# Mutating a nanobody against endoribonuclease YbeY

The target is endoribonuclease YbeY from Elusimicrobiota: MKKDNNIINFVNFPKQHVPLLKIAAATVLKSEKIKRYQVNFIMVDDKEIRKLNTKYRKIKRITDVISFLVVPEFFMGDIYISKTRSQEQAKEYSNTWQQELAYLVIHGLLHLCGYTDYDAVNKTKMFTKQDKIFKCLFYRL

The starting nanobody, numbered sequentially rather than by an antibody scheme, is: QLQLVESGGGLVQAGGSMRLSCAASRNIGDFLMGWHRQAPGKQRELVAKIYEDVTEYADSVKGRFTISRDNTKNTVYLQMNSLKVEDTAVYYCAAFDVYVLEIYWGQGTQVTVSS

This is the structural model for those sequences.
Amino acid sequence: MKKDNNIINFVNFPKQHVPLLKIAAATVLKSEKIKRYQVNFIMVDDKEIRKLNTKYRKIKRITDVISFLVVPEFFMGDIYISKTRSQEQAKEYSNTWQQELAYLVIHGLLHLCGYTDYDAVNKTKMFTKQDKIFKCLFYRL
Amino acid sequence: QLQLVESGGGLVQAGGSMRLSCAASRNIGDFLMGWHRQAPGKQRELVAKIYEDVTEYADSVKGRFTISRDNTKNTVYLQMNSLKVEDTAVYYCAAFDVYVLEIYWGQGTQVTVSS
């Protein structure tokens, strides 16, 4: 009865926060009906995230999350999360760091699922989904 | 529709133990199950949650409380050890359907911890 090759890994994350982050990731994947997946979440410092952002998005700035689908047909990909930016955003939004990490996990996975924020309609669709999952995880369960 | 019924609450002395049960009206294998509590004059707070084999606890109860589930009985448990007066609250069972993003709540059971 085991899930076949399904993987959700968290690399360099605070261990005490990982159980909730796994639940957040599972919620996105289940609600989006993704049955096969291999996803790595990697926490990186400012130097690493700037390097990734410059190389792949041609932006020489620190950003909060970068998501890549490596093998789309198997939903295989990596999501890089900036430690420093996530801590700054937690303060900005009056969230705990764990809450902000959960938000970024949800956000990064929805991008991998094909959600976009290019226009107002798609942005609203994506953020409505994020908010619903986030609220259920933290506010009204 | 999912219905949740809590049981096992009551009066207990500080330092004691108590086990709460939450019976669900159908299979709960695909639900994120949780226990919340609301003390007099306080906002409802998360105590513990469980999804598959993954558990999480509020800091105030870590090491004292254990959430578990028995899917064959459609039941979730909260084992509460080393109880303190500040654990006095109405305890609510909650179920979150991760596929359709809906939350169901029980009616609650009173736990009173006396000194």

All structures and binding outcomes here come from computation, not measurement.

## 1. F96Y

Is F96Y predicted to strengthen or weaken binding?

It is predicted to weaken it, so the starting design remains the baseline. Phe96, in the binder's CDR3, rests against target Thr27 and Cys136. Tyrosine keeps only Cys136, and binder Leu101 and Ile103 also lose contacts. The added hydroxyl may be a poor fit for a largely nonpolar spot.

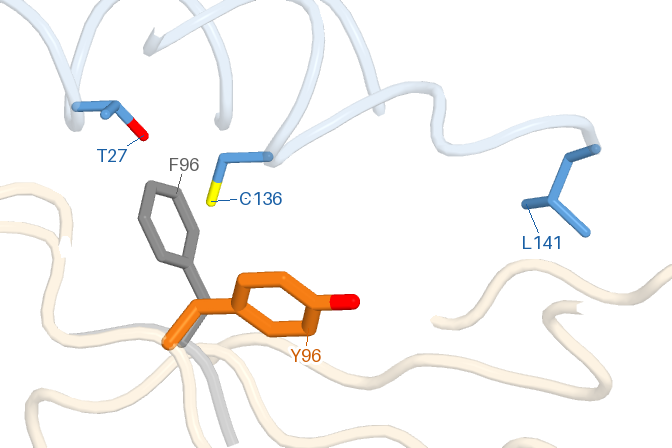
F96Y is shown with the old side chain gray, the new one orange, and target Thr27, Cys136 and Leu141 blue. The close-ups each come from a single predicted structure, whose polar contacts are dashed; the text goes by what most predictions agree on, which may be fewer bonds.

## 2. F96H

Does the F96H candidate show enhanced affinity over the baseline?

No, predicted affinity is greatly diminished. The binder cannot be placed reliably, leaving no new contacts to compare. Together with the tyrosine result, this suggests that position 96 disfavors polar groups.

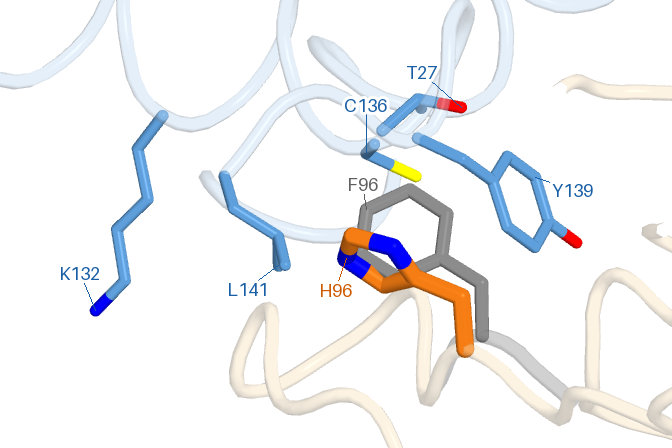
F96H is shown with target Thr27, Lys132, Cys136, Tyr139 and Leu141.

## 3. E56V

Is E56V a good idea or a bad idea for binding?

Neither, really: predicted binding holds steady, and the baseline stays. In CDR2, binder Glu56 touches target Leu20 and hydrogen-bonds to the target's Gln98. Valine gives up that bond, keeps Leu20 and adds target Pro19. These changes and others elsewhere may roughly cancel.

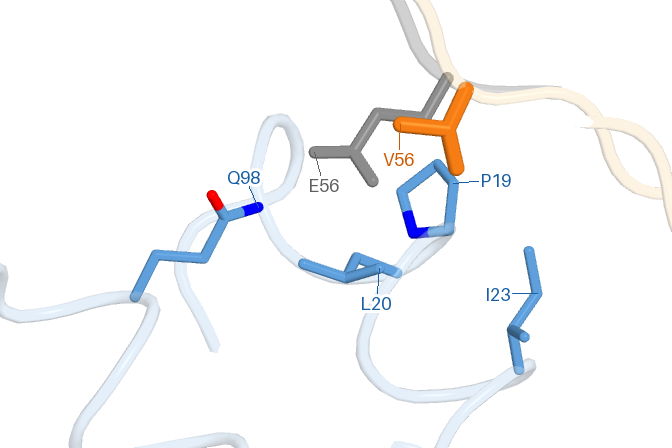
E56V is shown with target Pro19, Leu20, Ile23 and Gln98.

## 4. V98Q

How does V98Q change affinity for the target?

It is expected to raise it, and this candidate becomes the baseline. In CDR3, binder Val98 lies against target Thr27 and Lys30. Glutamine keeps those contacts and hydrogen-bonds to both residues, while its backbone bonds to that of target Ser31. The polar links appear to outweigh losses elsewhere, including binder Glu52's salt bridge to target Lys30.

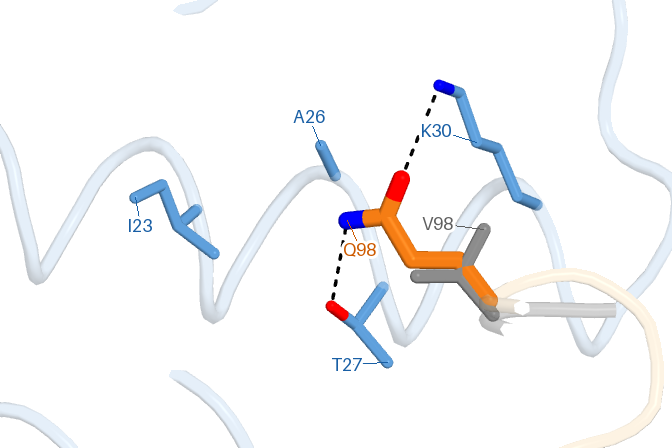
V98Q is shown with target Ile23, Ala26, Thr27 and Lys30.

## 5. L101F

Is L101F predicted to strengthen or weaken binding?

It is predicted to weaken it sharply. Binder Leu101 nestles among target Ser31, Lys129, Lys132 and Ile133, whereas phenylalanine yields no dependable bound structure. The rigid ring is probably too bulky for this space.

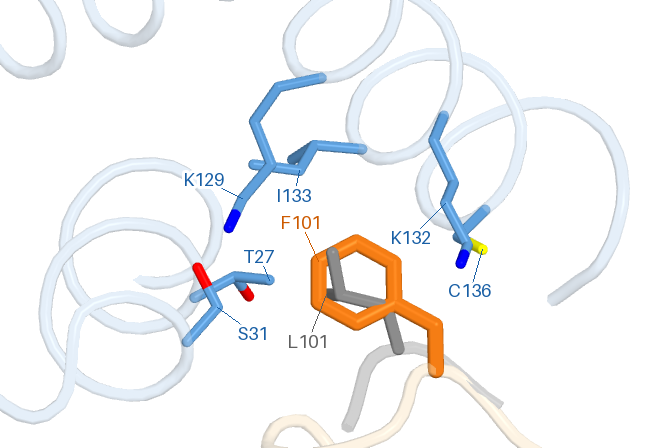
L101F is shown with target Thr27, Ser31, Lys129, Lys132, Ile133 and Cys136.

## 6. Q98T

Does Q98T enhance affinity over the baseline?

No, modelled affinity is diminished. Threonine still touches target Thr27 but loses glutamine's hydrogen bonds to target Thr27, Lys30 and Ser31. Although polar, it seems too short to reproduce that network. A new salt bridge from binder Asp30 to target Lys30 does not make up the difference.

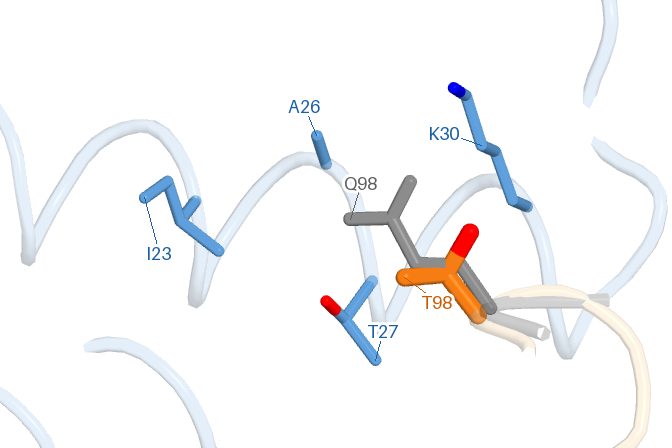
Q98T is shown with target Ile23, Ala26, Thr27 and Lys30.

## 7. L101V

What about L101V: good or bad for binding?

Neither; computed binding is comparable, and the baseline keeps leucine. The smaller valine leaves target Ser31 and Lys129, retains Lys132 and Ile133, and picks up Cys136. Hydrogen bonds are both gained and lost elsewhere. The site apparently accepts branched aliphatic side chains more readily than a ring.

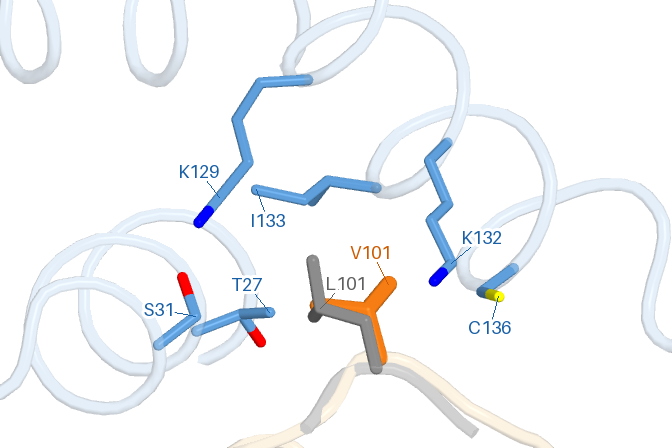
L101V is shown with target Thr27, Ser31, Lys129, Lys132, Ile133 and Cys136.

## 8. Y99I

How does Y99I change affinity?

It lowers predicted affinity. Binder Tyr99 leans on target Lys30, while isoleucine only grazes target Lys30, Ser31 and Lys33. The backbone bond between binder Gln98 and target Ser31 also disappears. A broad ring may offer lysine's long side chain a better resting surface.

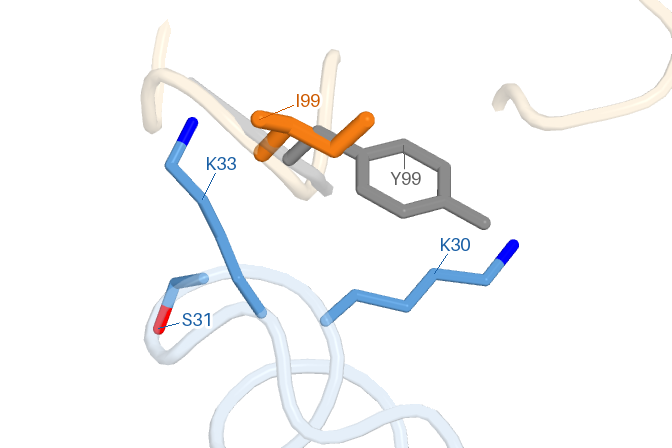
Y99I is shown with target Lys30, Ser31 and Lys33.

## 9. D30E, Q98S and I103Y

Are D30E, Q98S and I103Y together predicted to strengthen or weaken binding?

They are predicted to weaken it greatly. Binder Glu30, in CDR1, forms a salt bridge with target Lys30, where aspartate has no consistent contact. However, binder Ser98 lacks glutamine's hydrogen bonds to target Thr27 and Lys30. Binder Tyr103 bonds to the backbone of target Cys136 but loses isoleucine's contacts with Arg140 and Leu141, and the nanobody shifts on the target. Losing glutamine plausibly contributes, though the three effects cannot be separated.

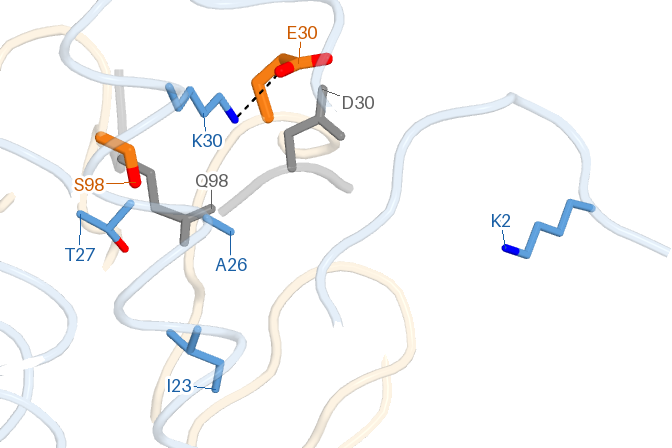
Q98S and D30E are shown with target Lys2, Ile23, Ala26, Thr27 and Lys30.

## 10. V54S

Does the V54S candidate show enhanced affinity over the baseline?

Yes, predicted affinity is enhanced, and V54S joins V98Q in the baseline. In CDR2, binder Val54 sits against target Pro19, which serine hardly reaches. Binder Leu32 regains contact with target Ile23, while binder Lys49 loses its bond to the backbone of target Leu137. These contacts do not clearly explain the gain.

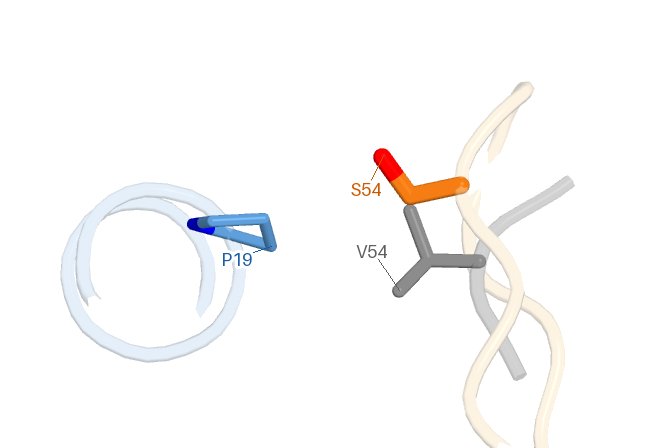
V54S is shown with target Pro19.

## 11. F96I, V100Q and L101I

Is combining F96I, V100Q and L101I a good idea or a bad one?

A good one: predicted affinity rises, and all three mutations enter the baseline. Binder Ile96 keeps target Cys136 and exchanges Thr27 and Leu141 for Tyr139. Binder Gln100 makes a backbone hydrogen bond to target Lys132, which valine only brushes. Binder Ile101 retains leucine's partners and adds target Cys136.

Binder His36, Ile103 and Trp105 also gather around target Tyr139. Enclosing that ring may help, but no single mutation can take the credit.

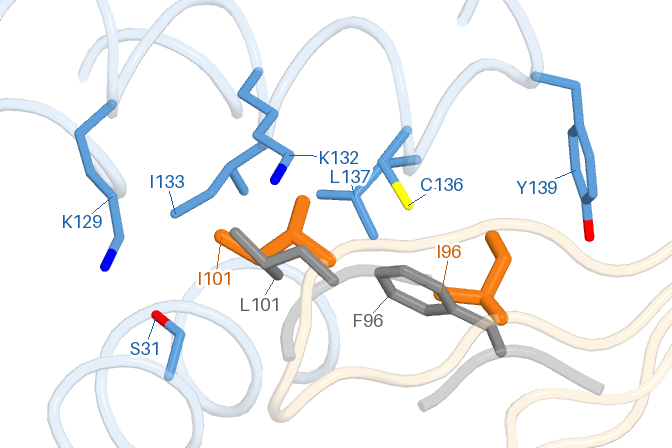
L101I and F96I are shown with target Ser31, Lys129, Lys132, Ile133, Cys136, Leu137 and Tyr139.

## 12. Q98H

How does Q98H change affinity for the target?

It is expected to lower it greatly. In this baseline, binder Gln98 hydrogen-bonds to target Thr27, Lys30 and the backbone of Ile23. Histidine still touches Thr27 and Lys30 but bonds only to Thr27. Its ring probably cannot match the geometry of glutamine's flexible amide. Again, a salt bridge from binder Asp30 to target Lys30 fails to compensate.

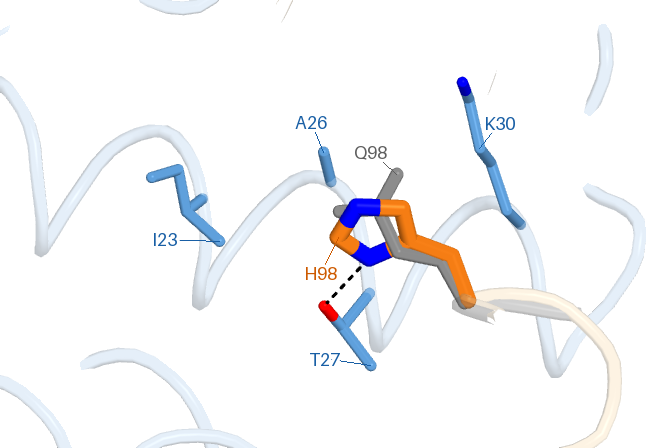
Q98H is shown with target Ile23, Ala26, Thr27 and Lys30.

## 13. I96F, Y99S and I103L

Are I96F, Y99S and I103L predicted to strengthen or weaken binding?

They are predicted to weaken it severely. Binder Phe96 returns to target Thr27 and Leu141 but leaves Tyr139. Binder Leu103 gains target Arg140 while losing Cys136 and Tyr139, and binder Ser99 only skims target Lys30, the former partner of tyrosine. Binder His36 and Trp105 lose target Tyr139 too. Reduced packing around target Tyr139 and Lys30 is a plausible cause, though each mutation's share is unknown.

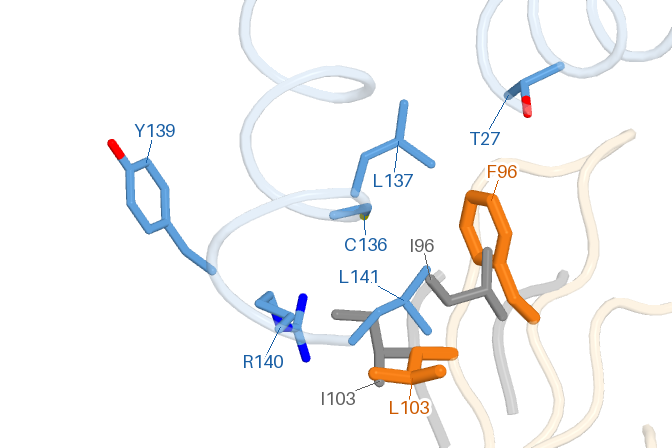
I96F and I103L are shown with target Thr27, Cys136, Leu137, Tyr139, Arg140 and Leu141.

## 14. Y99T, Q100I and I101L

Do Y99T, Q100I and I101L enhance affinity over the baseline?

No, computed affinity is much diminished. Binder Thr99 makes only glancing contact with target Lys30, and binder Ile100 loses the backbone bond to target Lys132. Binder Leu101 touches the same residues as isoleucine. That points tentatively to positions 99 and 100, and contacts regained elsewhere do not rescue the candidate.

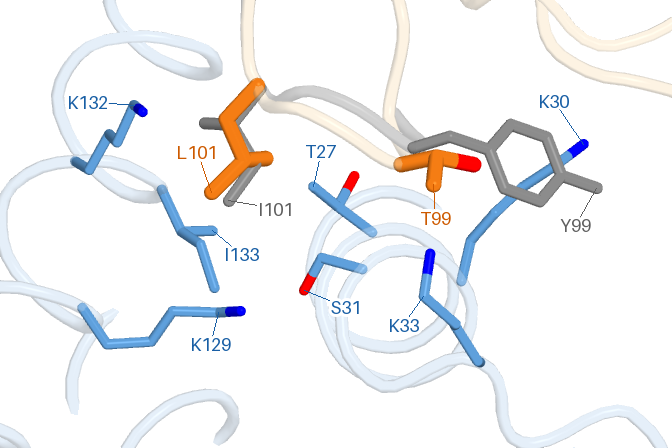
I101L and Y99T are shown with target Thr27, Lys30, Ser31, Lys33, Lys129, Lys132 and Ile133.

## 15. Q98W, E102F and I103L

What about Q98W, E102F and I103L: good idea or bad idea?

Bad idea; predicted binding drops steeply. In the baseline, binder Gln98 supplies hydrogen bonds, binder Glu102 scarcely meets the target, and binder Ile103 lies against target Cys136, Tyr139 and Leu141. The candidate has no trustworthy bound arrangement, so its contacts are unknown. Bulky tryptophan in place of glutamine is a reasonable suspect, but it is not tested alone.

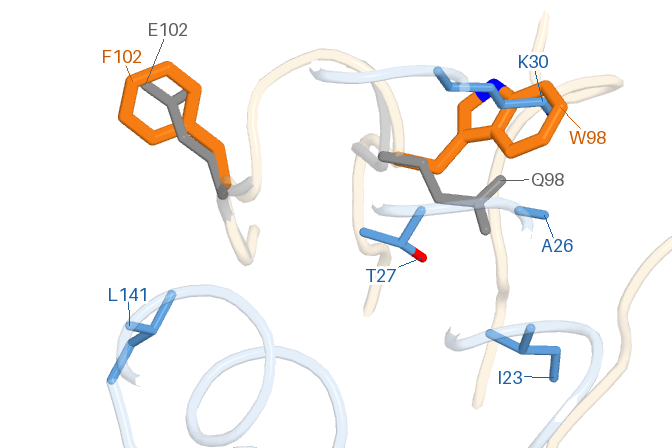
Q98W and E102F are laid onto the baseline's pose, with target Ile23, Ala26, Thr27, Lys30 and Leu141.

## What this target wants from a binder

The best design is candidate 11, carrying V54S, F96I, V98Q, V100Q and L101I. It is predicted to bind far better than the starting nanobody, with a confidently modelled interface.

Its sequence is: QLQLVESGGGLVQAGGSMRLSCAASRNIGDFLMGWHRQAPGKQRELVAKIYEDSTEYADSVKGRFTISRDNTKNTVYLQMNSLKVEDTAVYYCAAIDQYQIEIYWGQGTQVTVSS

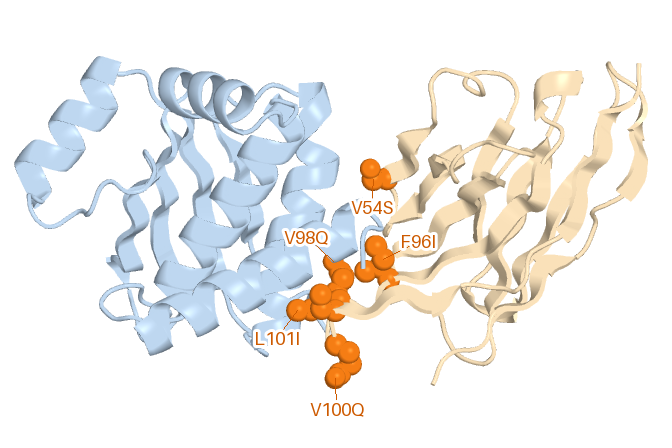
The whole final complex shows the target in pale blue, the binder in pale orange, and side chains that differ from the start as orange spheres.

The predictions favor an interface carried mainly by CDR3. The clearest preference is for glutamine at binder position 98, hydrogen-bonding to the target helix at Ile23, Thr27 and Lys30. Beside it, tyrosine is favored at position 99, against target Lys30.

Branched nonpolar side chains appear to suit binder positions 96, 101 and 103, which together cover target Ile133, Cys136, Tyr139 and Leu141. The binder's framework residues His36, Leu46 and Trp105 also surround target Tyr139, and binder Gln100 offers its backbone to target Lys132. The gain from binder Ile96, Gln100 and Ile101 is seen only as a set. Outside CDR3, binder Leu32 and Tyr51 cover target Ile23, and serine is favored over valine at position 54 for reasons that remain unclear.

The predictions argue against polar rings at binder position 96, phenylalanine at 101, smaller side chains at 99, and replacing glutamine at 98. They favor preserving that glutamine's hydrogen bonds over trading them for a new salt bridge to target Lys30.